Biochemist: The target is a tetratricopeptide repeat protein from Thermoprotei: MEKNESLEEVKQLIDQGKTYYTEGKYSKAEIMYKQALEILKKKYGEHPDVVMVLKKLGLVYEDQGKHFDAENAYKQAQEILRKYSRSGSS

The starting nanobody, numbered sequentially like the target, is: DVQLVESGGGVVQPGGSLRLSCVASGYTVSGNRFGWYRQAPGKEREKVAHIKEGGGTDYADSAKGRFTISRDESKNTVYLQMNSLRPEDTAAYYCRALALGRIRFYWGQGTLVTVSS

Predicted complex (target, then binder):
């Protein structure tokens, strides 16, 4: 029950972030994606949705011209994917 | 192996024009995000222009109305046309690619633009 409510909140934040991004409101999109990321990391750790949100956040940073922040977001996503691959046979 | 190679830099007088080229190898320019950044001595590297997957473009305020980013898919090349150049445009100019599907960024090695009378 609480996990479903938390995932519903994450979904709403991601949807709001997508809307802001398409409207060119990059600072607001960044806030929504950071909030979603915080919930996902606290509740689920290295979840596939963490990678997905990091990629969206990286794109927001890139479009803002924040190339260091974009690269850091992608580096984090790559690190999670490496750990995910090592823990499983693909 | 992805490589981005910039060219077209040089010395030009104020008011002049230059066209920078970024030739990509190992990665297509078609439908992919590219940008031009610049770094003047003693300053941080800053965005100049972006071209997005769908062809939409975005420019820094300092570049609007003077610079144009474009691509030629047949030559796998991204361009920066720079008009009405000013001394403050003097910088090393870098091509940058965002490979979203690869979760990677690529930089070229830069081409130097000097605007002086």
């Amino acid at each position: 029950m609480e996990k479903n409510e938390s995932l519903e909140e994450v979904k709403q934040l991601i949807d709001q972030g997508k809307t802001y991004y398409t409207e060119g409101k990059y600072s607001k999109a960044e806030i929504m994606y950071k909030q979603a990321l915080e919930i996902l990391k606290k509740k689920y750790g290295e979840h596939p949705d963490v990678v997905m949100v990091l990629k969206k956040l990286g794109l927001v940073y890139e479009d803002q011209g924040k190339h260091f922040d974009a690269e850091n977001a992608y580096k984090q996503a790559q690190e999670i994917l490496r750990k995910y691959s090592r823990s499983g046979s693909s | 192996d992805v490589q981005l190679v910039e060219s077209g830099g040089g010395v030009v007088q104020p008011g002049g024009s230059l066209r920078l080229s970024c030739v990509a190898s190992g990665y297509t320019v078609s439908g992919n995000r590219f940008g031009w950044y610049r770094q003047a001595p003693g300053k941080e590297r800053e965005k100049v222009a972006h071209i997005k997957e769908g062809g939409g473009t975005d420019y820094a305020d300092s570049a609007k109305g003077r610079f144009t980013i474009s691509r030629d898919e047949s030559k796998n090349t991204v361009y920066l046309q720079m008009n009405s150049l000013r001394p403050e445009d003097t910088a090393a100019y870098y091509c940058r690619a965002l490979a979203l599907g690869r979760i990677r960024f690529y930089w070229g090695q830069g081409t130097l633009v000097t605007v002086s009378s």

Structural biologist: All structures and binding outcomes here are computed, not measured.

Biochemist: Does the nanobody bind better with Lys52→Leu and Arg104→Lys?

Structural biologist: No, it is predicted to be a far poorer binder, with no reliable pose. Lys52 in CDR2 hydrogen-bonds to target Tyr26 and forms a salt bridge with Asp63, which leucine cannot do. Arg104 in CDR3 only grazes target Tyr74 and Gln78, so I suspect position 52, though neither substitution is isolated.

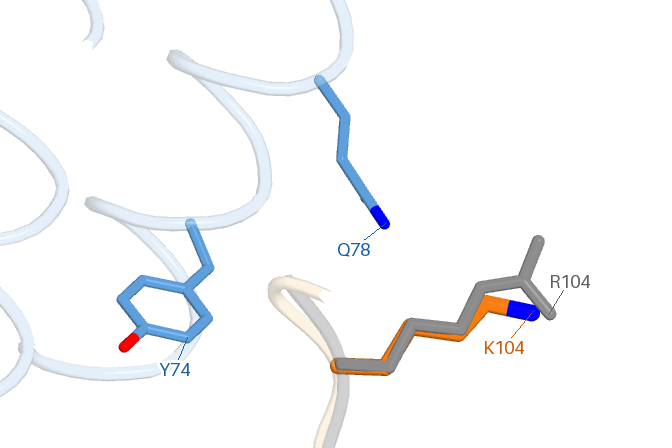
Arg104→Lys near target Tyr74 and Gln78, overlaid on the earlier pose, with the old side chain gray, the new orange and target residues blue. In every panel, a dashed line is a polar contact in that particular model; the discussion ignores those that don't recur across predictions.

Biochemist: Would Arg96→Ser with Leu98→Ile compromise the starting design's hold?

Structural biologist: Yes, severely, according to the prediction. In CDR3, Arg96 forms salt bridges with target Glu62 and Glu71 and lies against His67, while Leu98 meets target Tyr74. Serine has neither the charge nor the reach to span those glutamates.

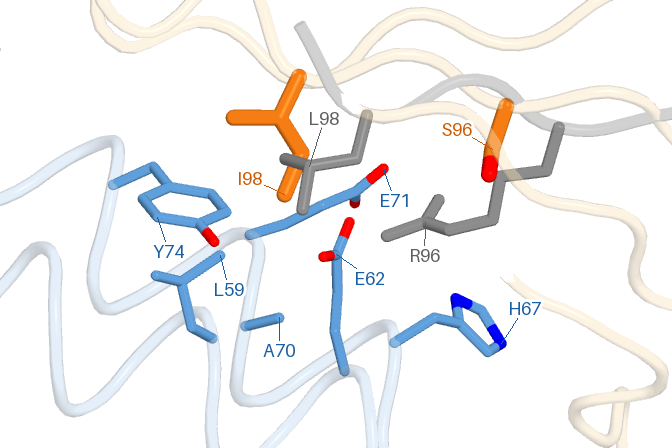
Arg96→Ser and Leu98→Ile with target Glu62, His67, Glu71 and Tyr74.

Biochemist: Is Arg96→Lys alone bad news for binding?

Structural biologist: Yes, predicted binding suffers greatly, and no convincing complex emerges. Lysine keeps the positive charge, so charge alone seems insufficient. Arginine's broad, flat guanidinium group donates hydrogen bonds in several directions, which probably suits the target's glutamates better.

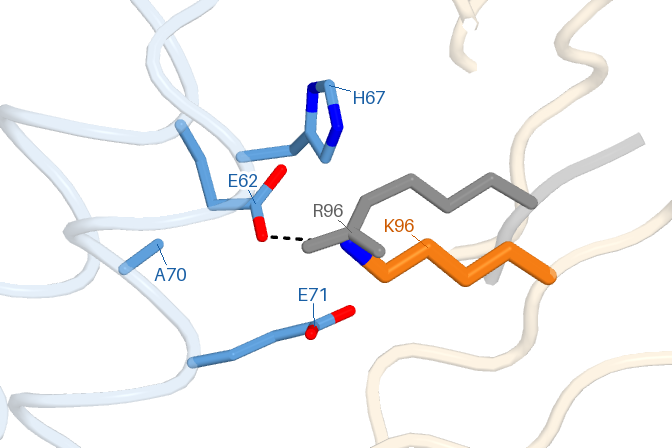
Arg96→Lys with target Glu62, His67, Ala70 and Glu71.

Biochemist: True or false: Arg33→Thr binds less tightly than the running best.

Structural biologist: True, far less tightly in the prediction. Arg33 in CDR1 hydrogen-bonds to target Tyr21, covers Leu59 and pairs with Asp63. The new pose is uncertain, but threonine is probably too short to reach that patch.

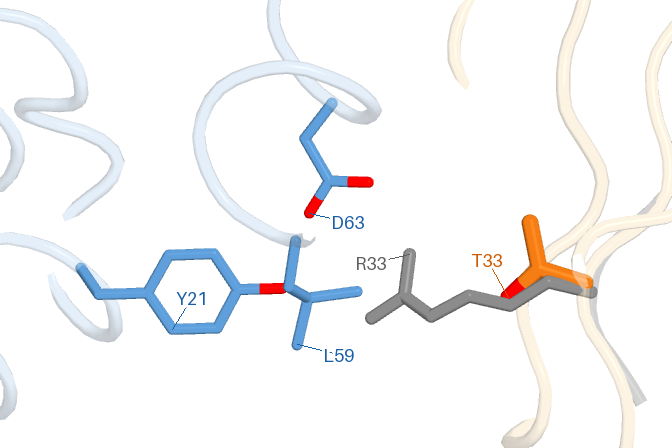
Arg33→Thr overlaid on the earlier pose, with target Tyr21, Leu59 and Asp63.

Biochemist: Should I expect Asp58→Gln, Arg96→Pro and Phe105→Ile to leave binding intact, or change it?

Structural biologist: Expect a large change for the worse. Asp58 in CDR2 only brushes target Asp63, whereas Phe105 in CDR3 nestles against target Glu62, Ala70, Glu71 and Tyr74. Proline cannot replace Arg96's salt bridges and may distort the backbone, which could explain the result without implicating the other substitutions.

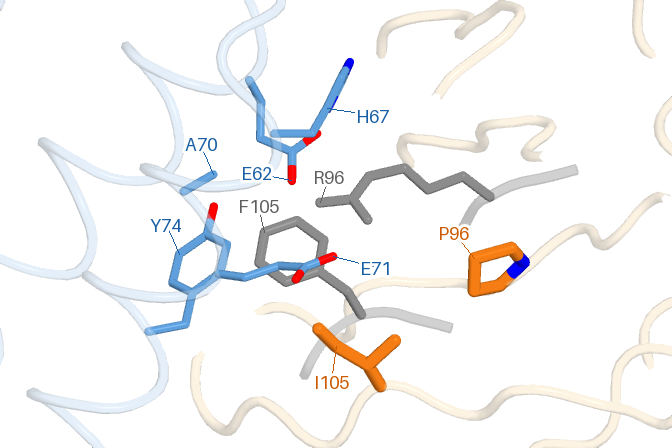
Phe105→Ile and Arg96→Pro with target Glu62, His67, Glu71 and Tyr74.

Biochemist: Can a design with Leu100→Asp and Phe105→His out-bind the running best?

Structural biologist: No, it is predicted to fall far short. Both original CDR3 side chains rest against target Tyr74. A carboxylate and a more polar ring plausibly make poorer partners for that aromatic surface, though their effects cannot be separated.

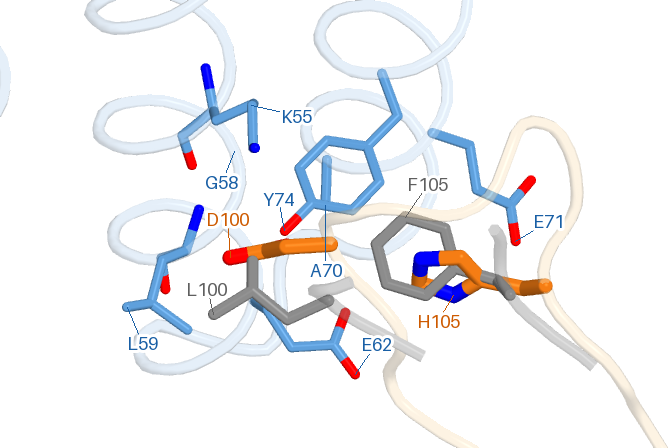
Phe105→His and Leu100→Asp overlaid on the earlier pose, with target Lys55, Glu62, Glu71 and Tyr74.

Biochemist: Do Arg33→His, Leu98→Arg and Phe105→Gln make a better binder?

Structural biologist: No, a much poorer one is predicted, without a settled pose. Histidine lacks Arg33's reach toward target Tyr21 and Asp63, while the other substitutions put polar groups where hydrophobic ones meet target Tyr74. Any of these could contribute.

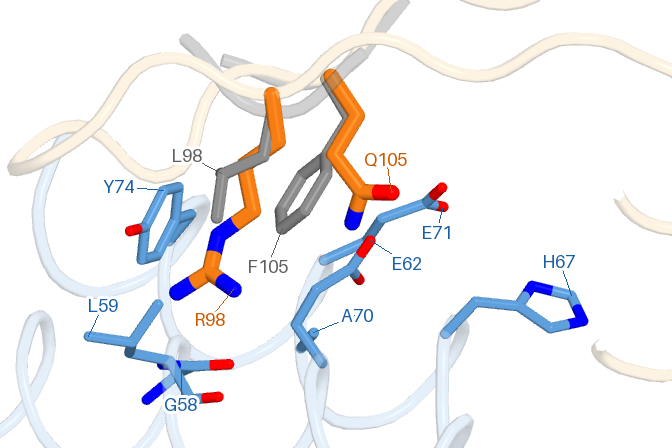
Phe105→Gln and Leu98→Arg overlaid on the earlier pose, with target Leu59, Glu62, Glu71 and Tyr74.

Biochemist: Would Ile103→Asn with Phe105→Met loosen the hold?

Structural biologist: Yes, the modelled hold weakens sharply. Ile103 in CDR3 lies against target Tyr74 and Gln78, and its backbone hydrogen-bonds to Gln78. Asparagine offers less nonpolar surface there, and flexible methionine may fit less snugly than Phe105. Either could be responsible.

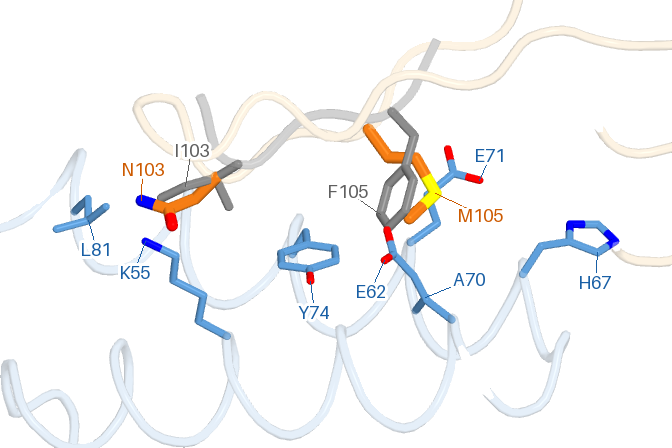
Phe105→Met and Ile103→Asn with target Lys55, Glu62, Glu71 and Tyr74.

Biochemist: Does Arg33→Ser spell trouble for binding?

Structural biologist: Yes, computed binding drops steeply. Like threonine, serine is small and polar, and probably leaves target Leu59 uncovered while offering nothing in place of arginine's bonds to Tyr21 and Asp63.

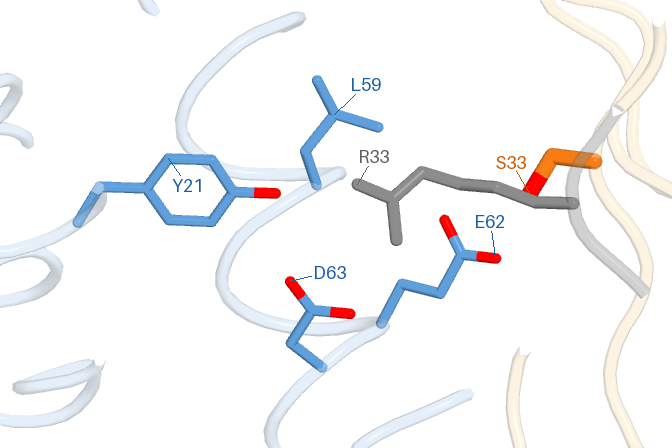
Arg33→Ser with target Tyr21, Leu59, Glu62 and Asp63.

Biochemist: True or false: Arg96→Glu with Leu100→Ile weakens binding.

Structural biologist: True, and the predicted loss is large. Glutamate brings negative charge to where Arg96 pairs with target Glu62 and Glu71. Repulsion seems a likelier cause than the modest reshaping of Leu100 beside target Tyr74.

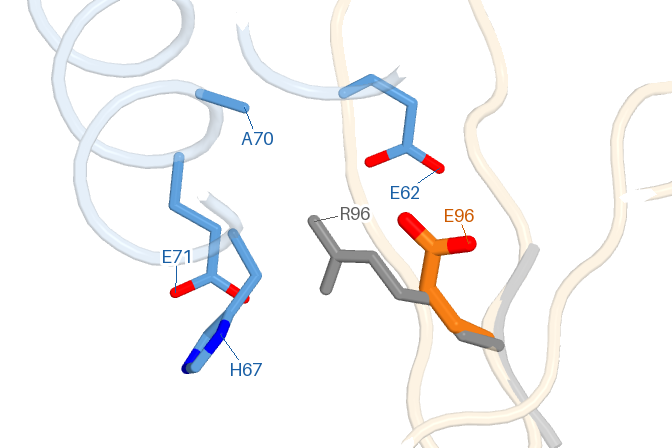
Arg96→Glu with target Glu62, His67, Ala70 and Glu71.

Biochemist: Do Asp58→Lys and Phe105→Asn preserve binding, or alter it?

Structural biologist: They are predicted to make it far worse. Lysine might in principle complement target Asp63, but there is no trustworthy pose to show that. I suspect the loss of Phe105's hydrophobic contact with target Glu71 and Tyr74.

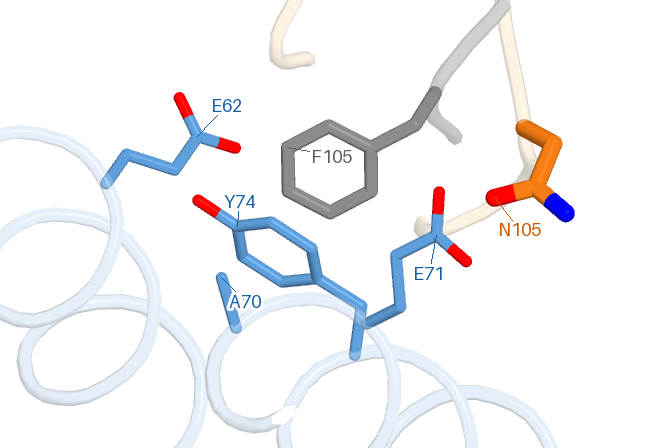
Phe105→Asn with target Glu62, Ala70, Glu71 and Tyr74.

Biochemist: Can Arg33→Trp, Leu98→Phe and Leu100→Gln together beat the running best?

Structural biologist: No, modelled binding falls far short. Tryptophan gives up the salt bridge to target Asp63, and the leucines touching target Tyr74 become bulkier at 98 and polar at 100. Without a dependable pose, the contacts cannot say which matters.

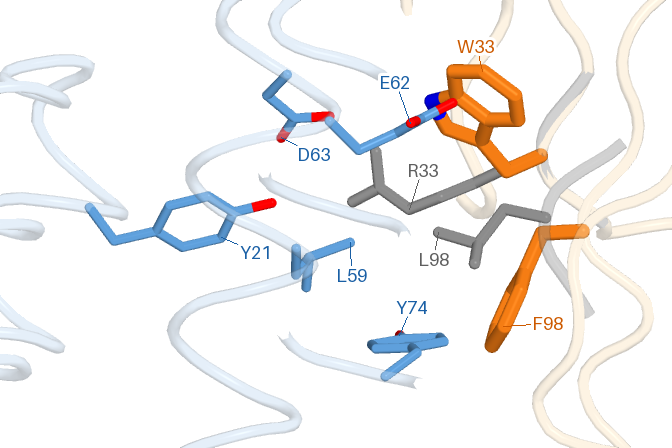
Arg33→Trp and Leu98→Phe overlaid on the earlier pose, with target Tyr21, Leu59, Asp63 and Tyr74.

Biochemist: Is the Arg104→Tyr design a better binder?

Structural biologist: No, it is predicted to be poorer. Arginine skims target Tyr74 and Gln78, and tyrosine skims only Gln78. Such marginal contacts do not really explain the decline.

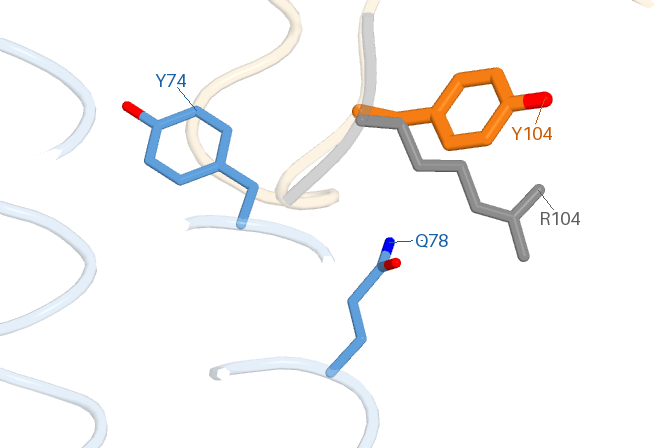
Arg104→Tyr with target Tyr74 and Gln78.

Biochemist: Is Phe105→Lys likely to compromise the grip?

Structural biologist: Yes, a far weaker grip is predicted, with no clear placement. Despite nearby target Glu62 and Glu71, positive charge seems unwelcome here, perhaps because it is costly to bury beside Tyr74. The starting design remains the running best.

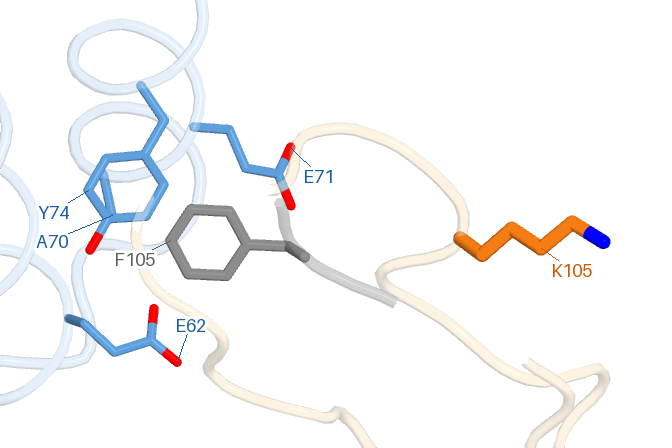
Phe105→Lys overlaid on the earlier pose, with target Glu62, Ala70, Glu71 and Tyr74.

Biochemist: Is Phe105→Val bad news?

Structural biologist: No, good news: predicted binding rises, and this becomes the running best. Valine keeps contact with target Glu71 and Tyr74 but gives up Glu62 and Ala70. Elsewhere, binder Leu100 gains target Lys55 and binder Ile103 gains Ala77, while binder His50 and Arg96 lose their close packing against Glu62, and Arg96 against His67. A compact hydrophobic residue may let CDR3 settle differently; the ring appears dispensable.

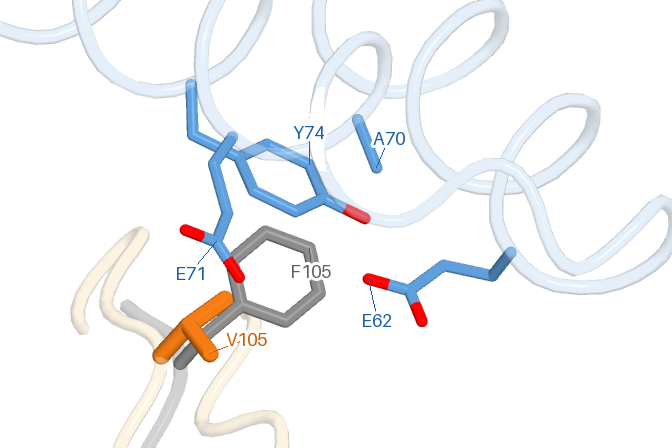
Phe105→Val with target Glu62, Ala70, Glu71 and Tyr74.

Biochemist: True or false: adding Arg33→Trp, Arg102→Thr and Ile103→Phe to that design weakens binding.

Structural biologist: False; it is predicted to bind more tightly, and all three carry forward. Trp33 loses arginine's bonds to target Tyr21 and Asp63 but lies across Leu59 and Glu62. In CDR3, Thr102 only brushes target Gln78, where Arg102 makes a backbone hydrogen bond. Phe103 keeps target Lys55, Tyr74 and its own backbone bond to Gln78, trading packing against Ala77 and Gln78 for Leu59.

Binder His50 now touches and hydrogen-bonds to target Asp63, and binder Lys47 bonds to the backbone of Glu62, while binder Leu100 leaves Lys55, Leu59 and Tyr74. Aromatic cover over Leu59 may drive the gain, though no substitution is isolated. Trp33's earlier poor showing therefore seems to depend on its surroundings.

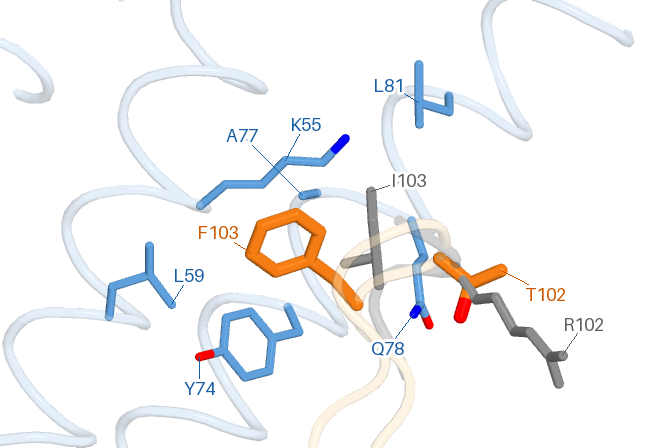
Ile103→Phe and Arg102→Thr with target Lys55, Leu59, Tyr74 and Gln78.

Biochemist: Should adding Asn32→Tyr and Asp58→Asn leave binding intact, or change it?

Structural biologist: Expect a change for the better, so both are kept. Position 32 in CDR1 has no steady target contact before or after. In the previous design, Asp58 sits close to the like charge of target Asp63; neutral Asn58 lightly touches Asp63 and Tyr26, and binder His50 regains target Glu62. Relief of repulsion is plausible, although Tyr32 could help indirectly.

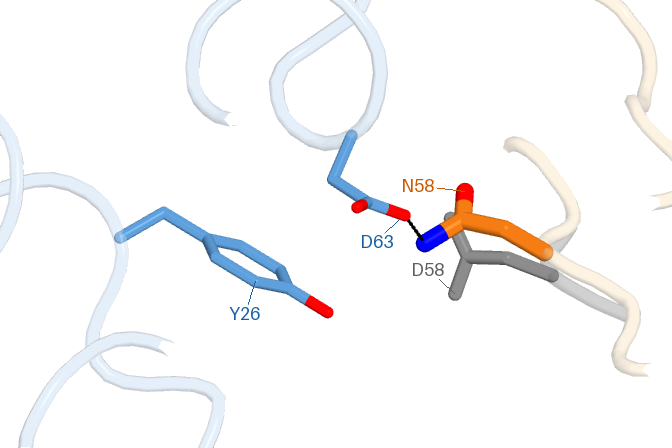
Asp58→Asn with target Tyr26 and Asp63.

Biochemist: Which design is best overall?

Structural biologist: This one, with Asn32→Tyr, Arg33→Trp, Asp58→Asn, Arg102→Thr, Ile103→Phe and Phe105→Val. It has a confidently modelled interface and is predicted to bind far better than the start: DVQLVESGGGVVQPGGSLRLSCVASGYTVSGYWFGWYRQAPGKEREKVAHIKEGGGTNYADSAKGRFTISRDESKNTVYLQMNSLRPEDTAAYYCRALALGTFRVYWGQGTLVTVSS

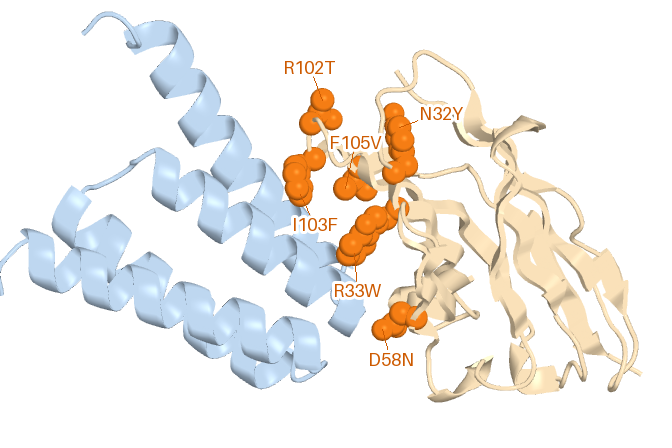
The final complex, with the target pale blue, the binder pale orange and side chains that differ from the start as orange spheres.

Biochemist: What does this target want from a binder?

Structural biologist: The predictions favor charge complementarity beside hydrophobic cover. Binder Arg96 bridges target Glu62 and Glu71, and binder Lys52 pairs with Asp63, with His50 donating or accepting a hydrogen bond and a neutral residue nearby at 58. Binder Trp33 and Phe103 cover target Leu59, while Leu98, Phe103 and compact Val105 gather around target Tyr74.

In the final design, the CDR3 backbone at 102 and 103 bonds to target Gln78. The framework contributes too, though it is never varied: Tyr37 and Trp107 lie against target His67, and Lys47 bonds to the target's backbone.

The predictions argue against replacing Arg96, even with lysine, and against small polar residues at 33, tyrosine at 104 or lysine at 105. Other polar residues at 105, and changes at 52, 98 or 100, also look risky, but that evidence comes only from combined substitutions.